# Substitutions in a nanobody against PTS galactitol transporter subunit IIA

The target was the bacterial PTS galactitol transporter subunit IIA.

Target sequence: MSSETVQSGAPQSGTPVLRRKVTVVNTRGLHARAAAKLVTLAERYSACMNIVHDGQSVPACSIMGLMMLGAGKGSTITVEAEGWDAREALDGVAGLIEAGFHED

Starting nanobody, numbered sequentially along the chain: EVQLVESGGGLVQPGRSLTLSCAASGSTSDDYVDGWYRQAPGKQRELVAAIDDDISAYADSVKGRFTISRDNAKNSIYLQMNSLRPEDTALYYCARMDFGPSYILYWGQGTQVTVSS

Backbone model:
């Protein structure tokens, strides 16, 4: 079950960051076409978003960063979102990932 | 296992062009992404361009000036660098992310580009 939104328990420094772990399920993982879909979706939100894998954090708007992230099938990645619509952005992007980027 | 060997670096004046090449050898899966990174002294390594069979993409700092391409028949990756600036001075690395069973990132040893009057 990876749909739960997790809030930080530490004191906020004025800008809360929402984080959610999501498992990559499509055969080709976060490759060029999947990255393009993620960027297109993320641009619909005002929230600042990052995708984190293996200690590497890339902006959700950076298609080339996402392409080189190496998030293959079965990888656990973290979606981070910050802003007034962070929850909607997080749910949207996590939902896309959980749907396998609609690639089968 | 993949080996990557860069070439084409050198000293050039601002405003000039340079082409970097990366010869790949060894076995990969059918699914991989190639990229060029650079690292200036005292700075973190940064991704400047990436390419697969569908698209190419660039960092904002090089967009419009740099072009990544690859020739799959020669197993070679290229970076055409136009309108070079002193801030492009760096050690440039070719990299390949192989989406095979092991998801391995391979690195070249780097080629130096110096842009100076």
């Amino acid at each position: 079950m990876s749909s739960e939104t997790v809030q930080s328990g530490a004191p906020q420094s004025g800008t809360p960051v929402l984080r959610r772990k999501v498992t990559v399920v499509n055969t080709r993982g976060l490759h060029a076409r999947a990255a393009a879909k993620l960027v297109t979706l993320a641009e619909r939100y005002s929230a600042c978003m990052n995708i984190v894998h293996d200690g590497q954090s890339v902006p959700a708007c950076s298609i080339m960063g996402l392409m080189m992230l190496g998030a293959g099938k079965g990888s656990t990645i973290t979606v981070e979102a910050e802003g007034w619509d962070a929850r909607e952005a997080l749910d949207g992007v996590a939902g896309l990932i959980e749907a396998g980027f609609h690639e089968d | 296992e993949v080996q990557l060997v860069e070439s084409g670096g050198g000293l050039v004046q601002p405003g000039r062009s340079l082409t970097l090449s990366c010869a790949a050898s060894g076995s990969t899966s059918d699914d991989y992404v190639d990229g060029w990174y650079r690292q200036a002294p005292g700075k973190q390594r940064e991704l400047v361009a990436a390419i697969d069979d569908d698209i190419s993409a660039y960092a904002d700092s090089v967009k419009g000036r740099f072009t990544i391409s690859r020739d799959n028949a020669k197993n070679s990756i290229y970076l055409q660098m136009n309108s070079l600036r002193p801030e492009d001075t760096a050690l440039y690395y070719c990299a390949r992310m192989d989406f095979g069973p092991s998801y391995i990132l391979y690195w070249g040893q780097g080629t130096q580009v110096t842009v100076s009057s």

All structures and binding outcomes here were predicted by computation, and none was measured.

## Variant 1: p.Tyr103Gly

The change p.Tyr103Gly made the binder's predicted hold on the target far tighter. In CDR3, Tyr103 had rested against target Gly72 and hydrogen-bonded to the backbone of Lys73. Glycine only grazed target His53, Asp54 and Gly70, but its neighbors gained: binder Phe99 packed against target His31 and Ala71, and binder Gly100 formed a backbone-to-backbone hydrogen bond with target Gly72. Removing the ring probably let the loop settle closer. This variant became the incumbent, the design on which further substitutions were made.

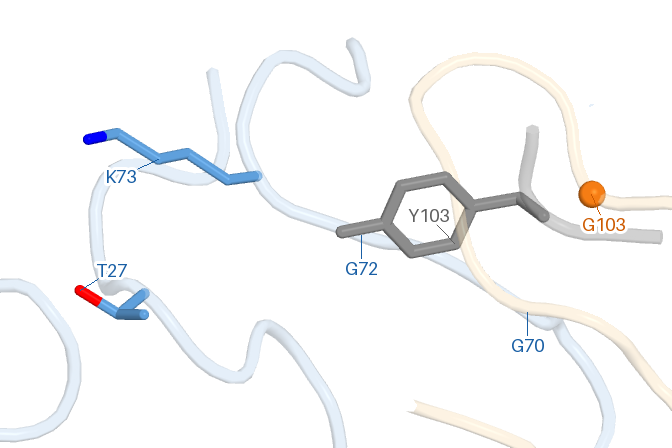
p.Tyr103Gly, with the old side chain in gray, the new residue in orange, and target Thr27, Gly70, Gly72 and Lys73 in blue. Throughout, dashed lines are the polar contacts of just the one model drawn; the discussion ignores those that don't recur across predictions.

## Variant 2: p.Phe99Asp

Checked in silico, p.Phe99Asp looked like a severe downgrade. Phe99 in CDR3 had lain against target Leu30, His31, Gly70 and Ala71. The aspartate variant could not be placed reliably on the target, so its contacts were unknown. A short, charged side chain was presumably a poor replacement for a ring covering this largely nonpolar patch. Phe99 was retained.

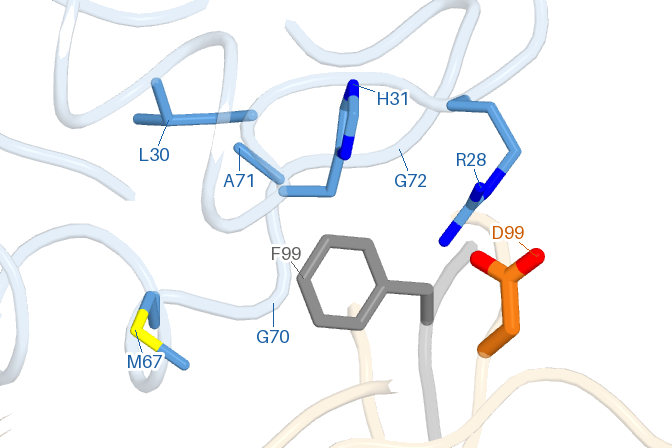
p.Phe99Asp laid onto the earlier design's pose, with target Arg28, Leu30, His31, Met67, Gly70, Ala71 and Gly72.

## Variant 3: p.Ala50Met

The modelled interface for p.Ala50Met was far worse than that of the incumbent. Ala50 in CDR2 had fitted against Met64, Met67 and Met68 on a target helix, and with methionine no dependable binding arrangement emerged. Although its hydrophobic character matched the surroundings, the new side chain was probably too long for the space. The incumbent stood.

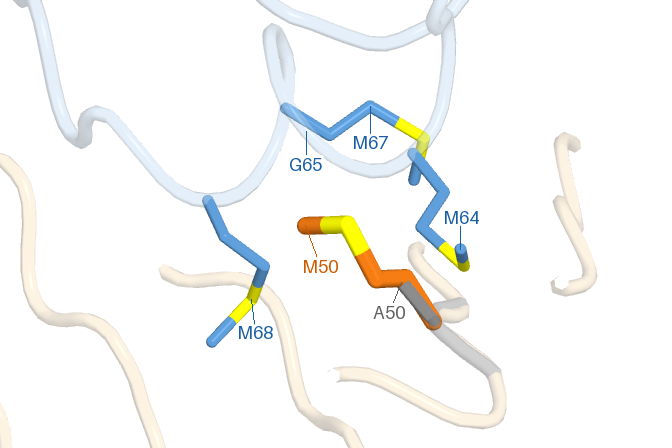
p.Ala50Met superimposed on the earlier design's pose, with target Met64, Gly65, Met67 and Met68.

## Variant 4: p.Asp98Val

The entry for p.Asp98Val read as favorable for predicted binding. Neither residue at this CDR3 position made a persistent contact with the target. Elsewhere, binder Asp53 gained a salt bridge to target Arg28, while binder Ala50 lost its packing against target Met64. The benefit was apparently indirect, perhaps through the shape of the loop, though the contacts did not establish a cause. Val98 was carried forward alongside Gly103.

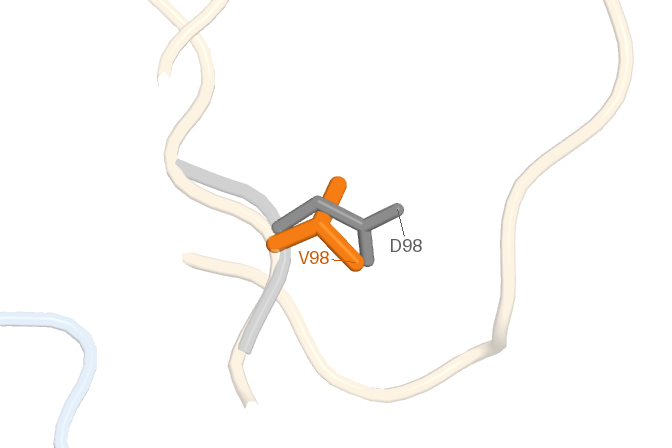
p.Asp98Val, with no target residue near enough to be drawn.

## Variant 5: p.Asp52His

The change p.Asp52His left the predicted hold about as tight as before. Asp52 in CDR2 had packed against target Ala32 and hydrogen-bonded to its backbone. Histidine kept both interactions, adding packing against target His31 and a hydrogen bond to Arg28. The extra contacts brought no evident advantage, and the substitution was not adopted.

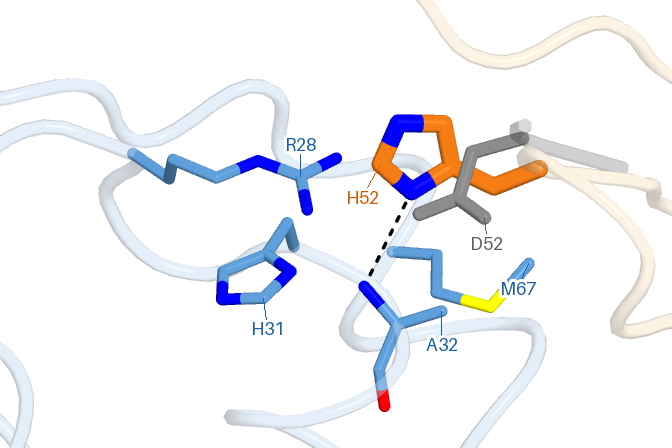
p.Asp52His beside target Arg28, His31, Ala32 and Met67.

## Variant 6: p.Asp52Gln

In silico, p.Asp52Gln looked like an upgrade. Glutamine preserved aspartate's packing and backbone hydrogen bond at target Ala32 and also reached His31, while binder Ile55 gained packing against target Arg33. Histidine had reached His31 too, so that contact alone could not explain the gain. The flexible, neutral amide may have met the backbone with better geometry. Gln52 joined Val98 and Gly103 in the incumbent.

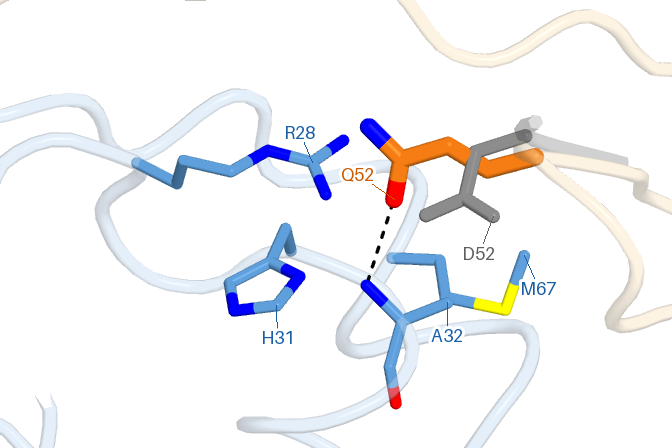
p.Asp52Gln beside target Arg28, His31, Ala32 and Met67.

## Variant 7: p.Ala50Val

The computed interface for p.Ala50Val was roughly equal to that of the incumbent. By this stage, binder Ala50 only brushed target Met64, Met67 and Met68. Valine packed against all three, but binder Ala57 lost its packing against Met64, possibly offsetting the gain. The site seemed to have room for a modest enlargement, though not for methionine. Ala50 stayed.

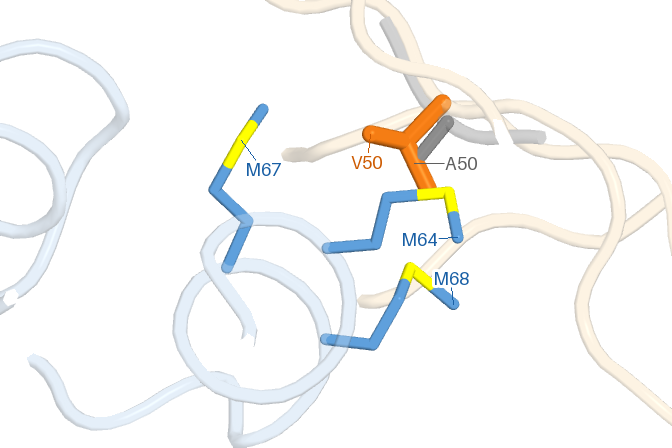
p.Ala50Val facing target Met64, Met67 and Met68.

## Variant 8: p.Gln52Trp

The predicted effect of p.Gln52Trp was strongly unfavorable for binding. Tryptophan lay against target Ala32, Ile63 and Met67, but gave up glutamine's contact with His31 and its hydrogen bond to the Ala32 backbone. Binder Ile55 also lost target Arg33, although binder Ala50 regained target Met64. Added hydrophobic bulk apparently could not replace a well-placed polar group. Gln52 was kept.

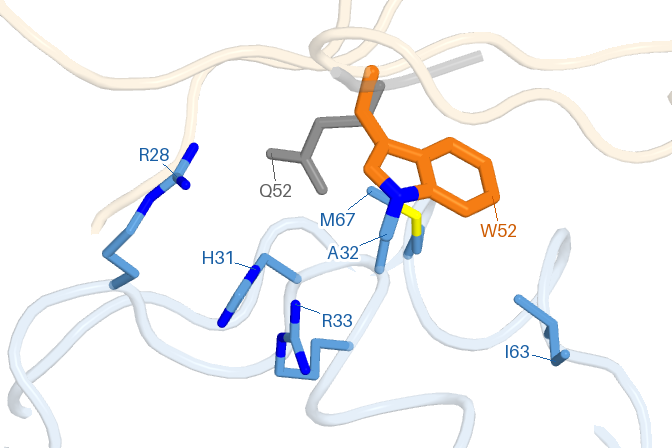
p.Gln52Trp among target Arg28, His31, Ala32, Arg33, Ile63 and Met67.

## Variant 9: p.Gly103Leu

With the change p.Gly103Leu, the modelled hold became far looser. In the incumbent, the Gly103 backbone hydrogen-bonded to target Asp54, whereas leucine found no lasting contact. Packing was also lost between binder Tyr37, Ile55 and Met97 and target Met68, Arg33 and Leu69, respectively, while binder Ala50 picked up target Met64. Such scattered changes suggested that a side chain here shifted the seating of the whole binder. The variant was set aside.

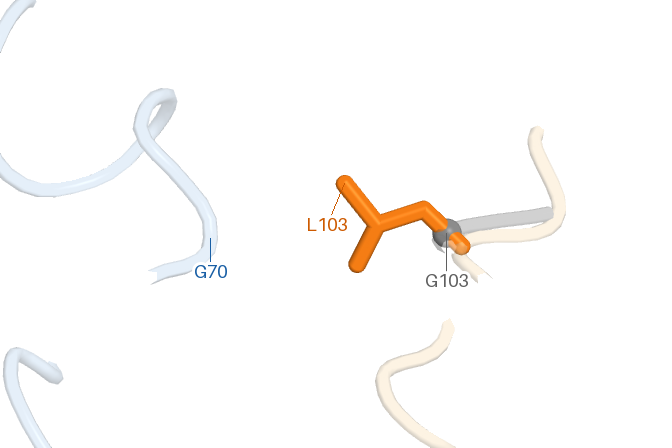
p.Gly103Leu near target Gly70, with the old binder laid onto the new pose.

## Variant 10: p.Ser102Gly

Checked computationally, p.Ser102Gly looked like a downgrade. Both residues at this CDR3 position only skimmed target His53 and Asp54. However, the backbones of binder Gly100 and Pro101 gained hydrogen bonds to target Ser75, and binder Gly103 lost its bond to target Asp54. Serine may have helped maintain a loop shape that the more flexible glycine let slip. Ser102 remained.

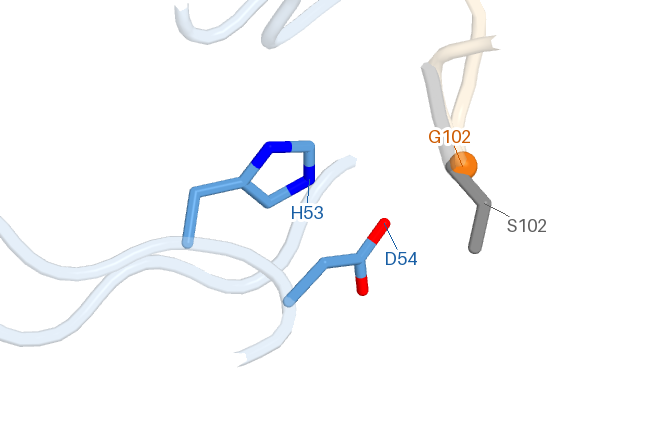
p.Ser102Gly next to target His53 and Asp54.

## Variant 11: p.Asp31Pro

The predicted interface for p.Asp31Pro was worse than that of the incumbent. Asp31 in CDR1 had formed a salt bridge with target Arg28. Proline still touched the arginine but offered no negative charge to pair with it, which was the likeliest reason for the decline. Asp31 was retained.

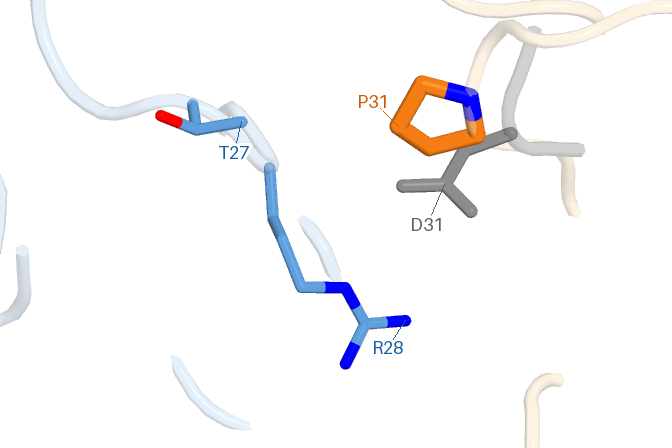
p.Asp31Pro next to target Thr27 and Arg28.

## Variant 12: p.Tyr58Arg

The entry for p.Tyr58Arg read as about neutral for computed binding. Tyrosine and arginine at this CDR2 position each made only glancing contact with target Met64. Tolerance of such different chemistry suggested that the side chain contributed little to the interface. The incumbent kept Tyr58.

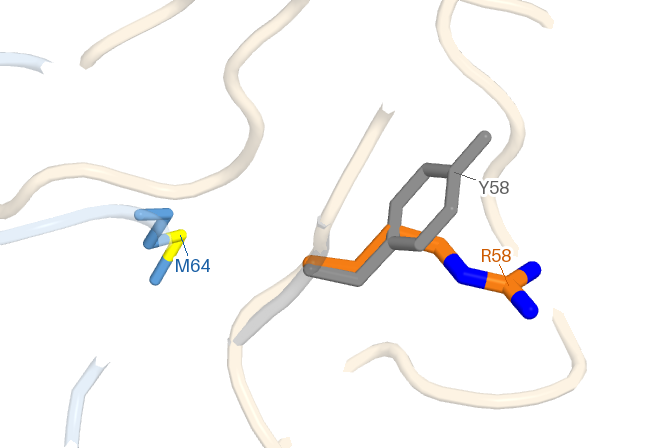
p.Tyr58Arg near target Met64.

## Variant 13: p.Gln52Leu

The change p.Gln52Leu greatly loosened the predicted hold. Leucine packed against target His31 and Met67 but lost both of glutamine's interactions with Ala32, and binder Ile55 no longer rested on target Arg33. Leucine is close to glutamine in size, yet its side chain cannot hydrogen-bond. Together with the tryptophan result, this pointed to a need for the bond to the Ala32 backbone, which aspartate, histidine and glutamine had all supplied. Gln52 stayed.

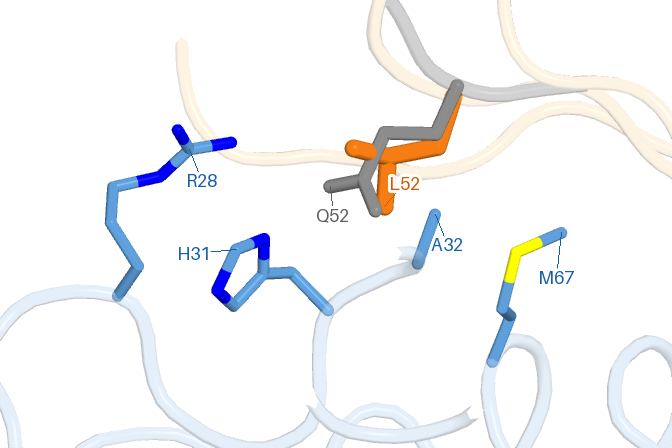
p.Gln52Leu beside target Arg28, His31, Ala32 and Met67.

## Variant 14: p.Asp53Thr

Modelled in silico, p.Asp53Thr looked like a downgrade. Asp53 in CDR2 had made a salt bridge to target Arg28, and threonine made no consistent contact. As at binder position 31, removing an acidic partner of that arginine appeared costly, even with the other aspartate still present. The substitution was dropped.

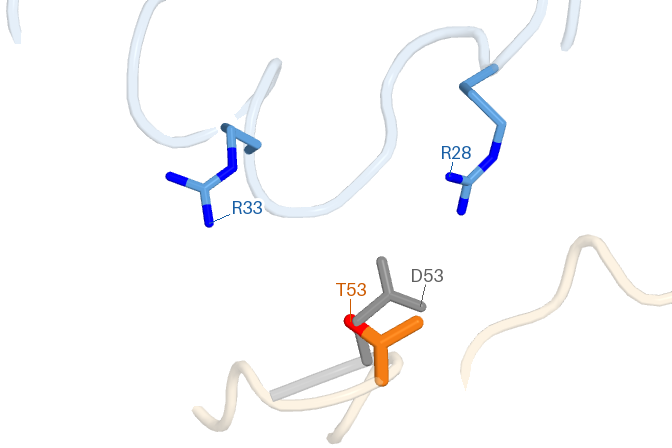
p.Asp53Thr with target Arg28 and Arg33.

## Variant 15: p.Val33Gln

The computed interface for p.Val33Gln fell far below that of the incumbent. Val33 in CDR1 had nestled against target Met67 and Met68. Glutamine kept Met67 and hydrogen-bonded to its backbone, but lost Met68. In CDR3, Gly103 lost its bond to target Asp54 as Pro101 gained one to target Ser75. A longer, polar side chain probably fitted poorly against the methionines and disturbed the nearby loop. Val33 was kept.

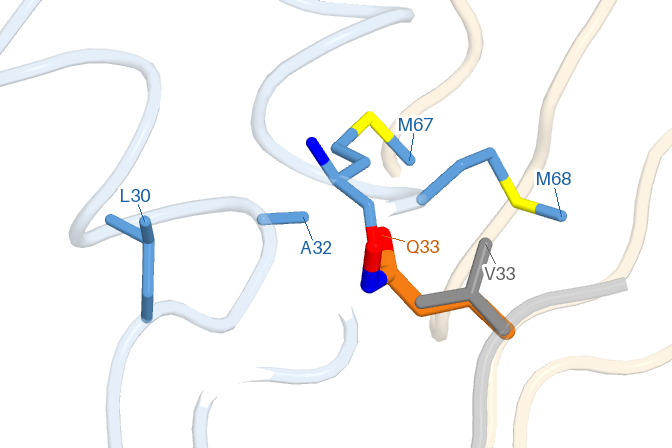
p.Val33Gln among target Leu30, Ala32, Met67 and Met68.

## Variant 16: p.Val33Met

The modelled effect of p.Val33Met was strongly unfavorable for binding. Like valine, methionine packed against target Met67 and Met68, but the CDR3 contacts rearranged. Binder Met97, Phe99 and Gly103 lost their contacts with target Leu69, Ala71 and Asp54, respectively. New hydrogen bonds from binder Gly100 and Pro101 to target Ser75, and packing of binder Leu105 against target Met68, did not compensate. Since polar and nonpolar replacements both fared badly, length seemed the shared problem. The incumbent stood.

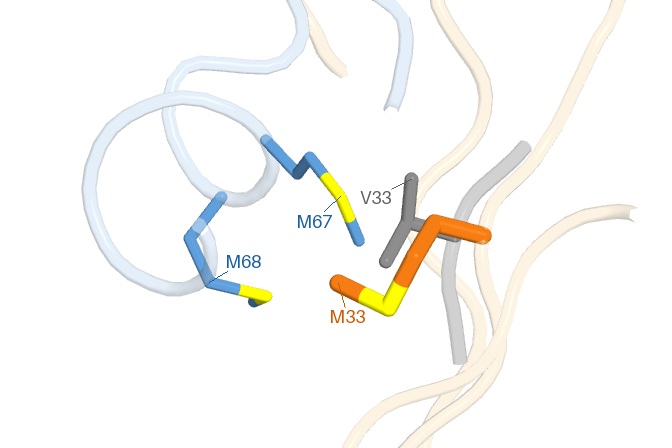
p.Val33Met facing target Met67 and Met68.

## Variant 17: p.Gly103Thr

After the change p.Gly103Thr, the expected hold was looser. Threonine only grazed target Gly70 and lacked glycine's backbone hydrogen bond to target Asp54. Binder Met97 lost its packing against target Leu69, as did binder Phe99 against target Leu30 and His31. Even a small branched side chain seemed to keep CDR3 from lying flush. Gly103 remained.

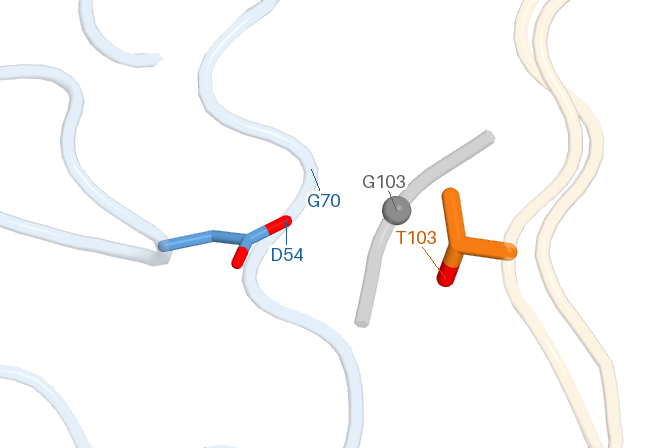
p.Gly103Thr near target Asp54 and Gly70.

## Variant 18: p.Gly103Tyr

Checked in silico, p.Gly103Tyr, a return to the starting residue, looked like a downgrade. Tyrosine packed against target Asp54, Gln56 and Gly70 and hydrogen-bonded to Gln56, but the backbone bond to Asp54 was gone. As with leucine and threonine, a side chain was apparently worth less than the close approach or backbone conformation that glycine allowed. The incumbent was unchanged.

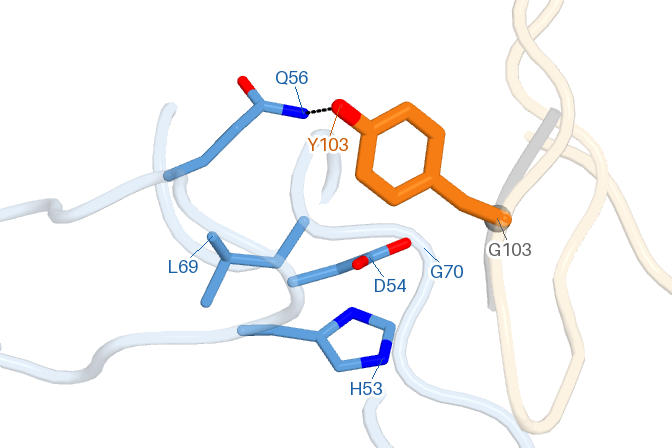
p.Gly103Tyr among target His53, Asp54, Gln56, Leu69 and Gly70.

## The design with p.Asp52Gln, p.Asp98Val and p.Tyr103Gly

The best design overall was variant 6, which carried these three substitutions. It was predicted to bind far better than the starting nanobody, and its interface was modelled with confidence.

Final sequence: EVQLVESGGGLVQPGRSLTLSCAASGSTSDDYVDGWYRQAPGKQRELVAAIQDDISAYADSVKGRFTISRDNAKNSIYLQMNSLRPEDTALYYCARMVFGPSGILYWGQGTQVTVSS

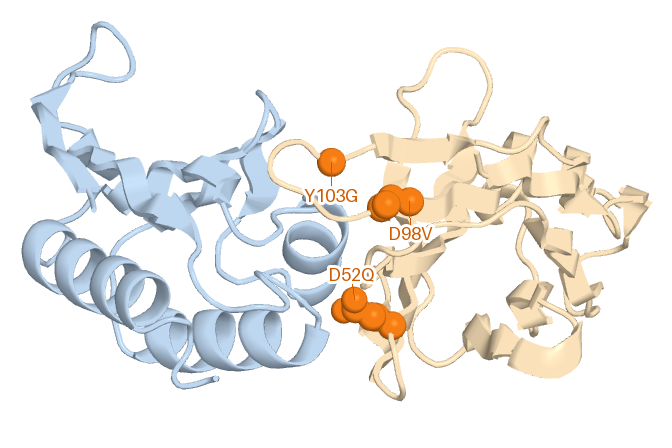
The whole final complex, with the target in pale blue, the binder in pale orange and the side chains that differ from the start as orange spheres.

## What the predictions favored

Against target Met64, Met67 and Met68, the predictions favored a closely fitting hydrophobic surface, with compact valine at binder position 33 and alanine or valine at 50. Binder Ala57, Met97 and the framework residues Tyr37 and Leu47 also packed there, though they were never varied.

Around target Arg28, His31 and Ala32, polar chemistry was preferred. Aspartates at binder positions 31 and 53 paired with the arginine, and position 52 called for a side chain able to hydrogen-bond to the Ala32 backbone, with glutamine the best of those tried.

In CDR3, the models favored aromatic Phe99 over target Leu30, His31 and Gly70 to Gly72. They also preferred Val98, Ser102 and especially Gly103, probably because these let the backbone at binder positions 100, 101 and 103 hydrogen-bond to the target. They argued against long side chains at binder positions 33 and 50, hydrophobic ones at 52, loss of the acid at 31 or 53, aspartate at 99, glycine at 102, and every side chain tried at 103.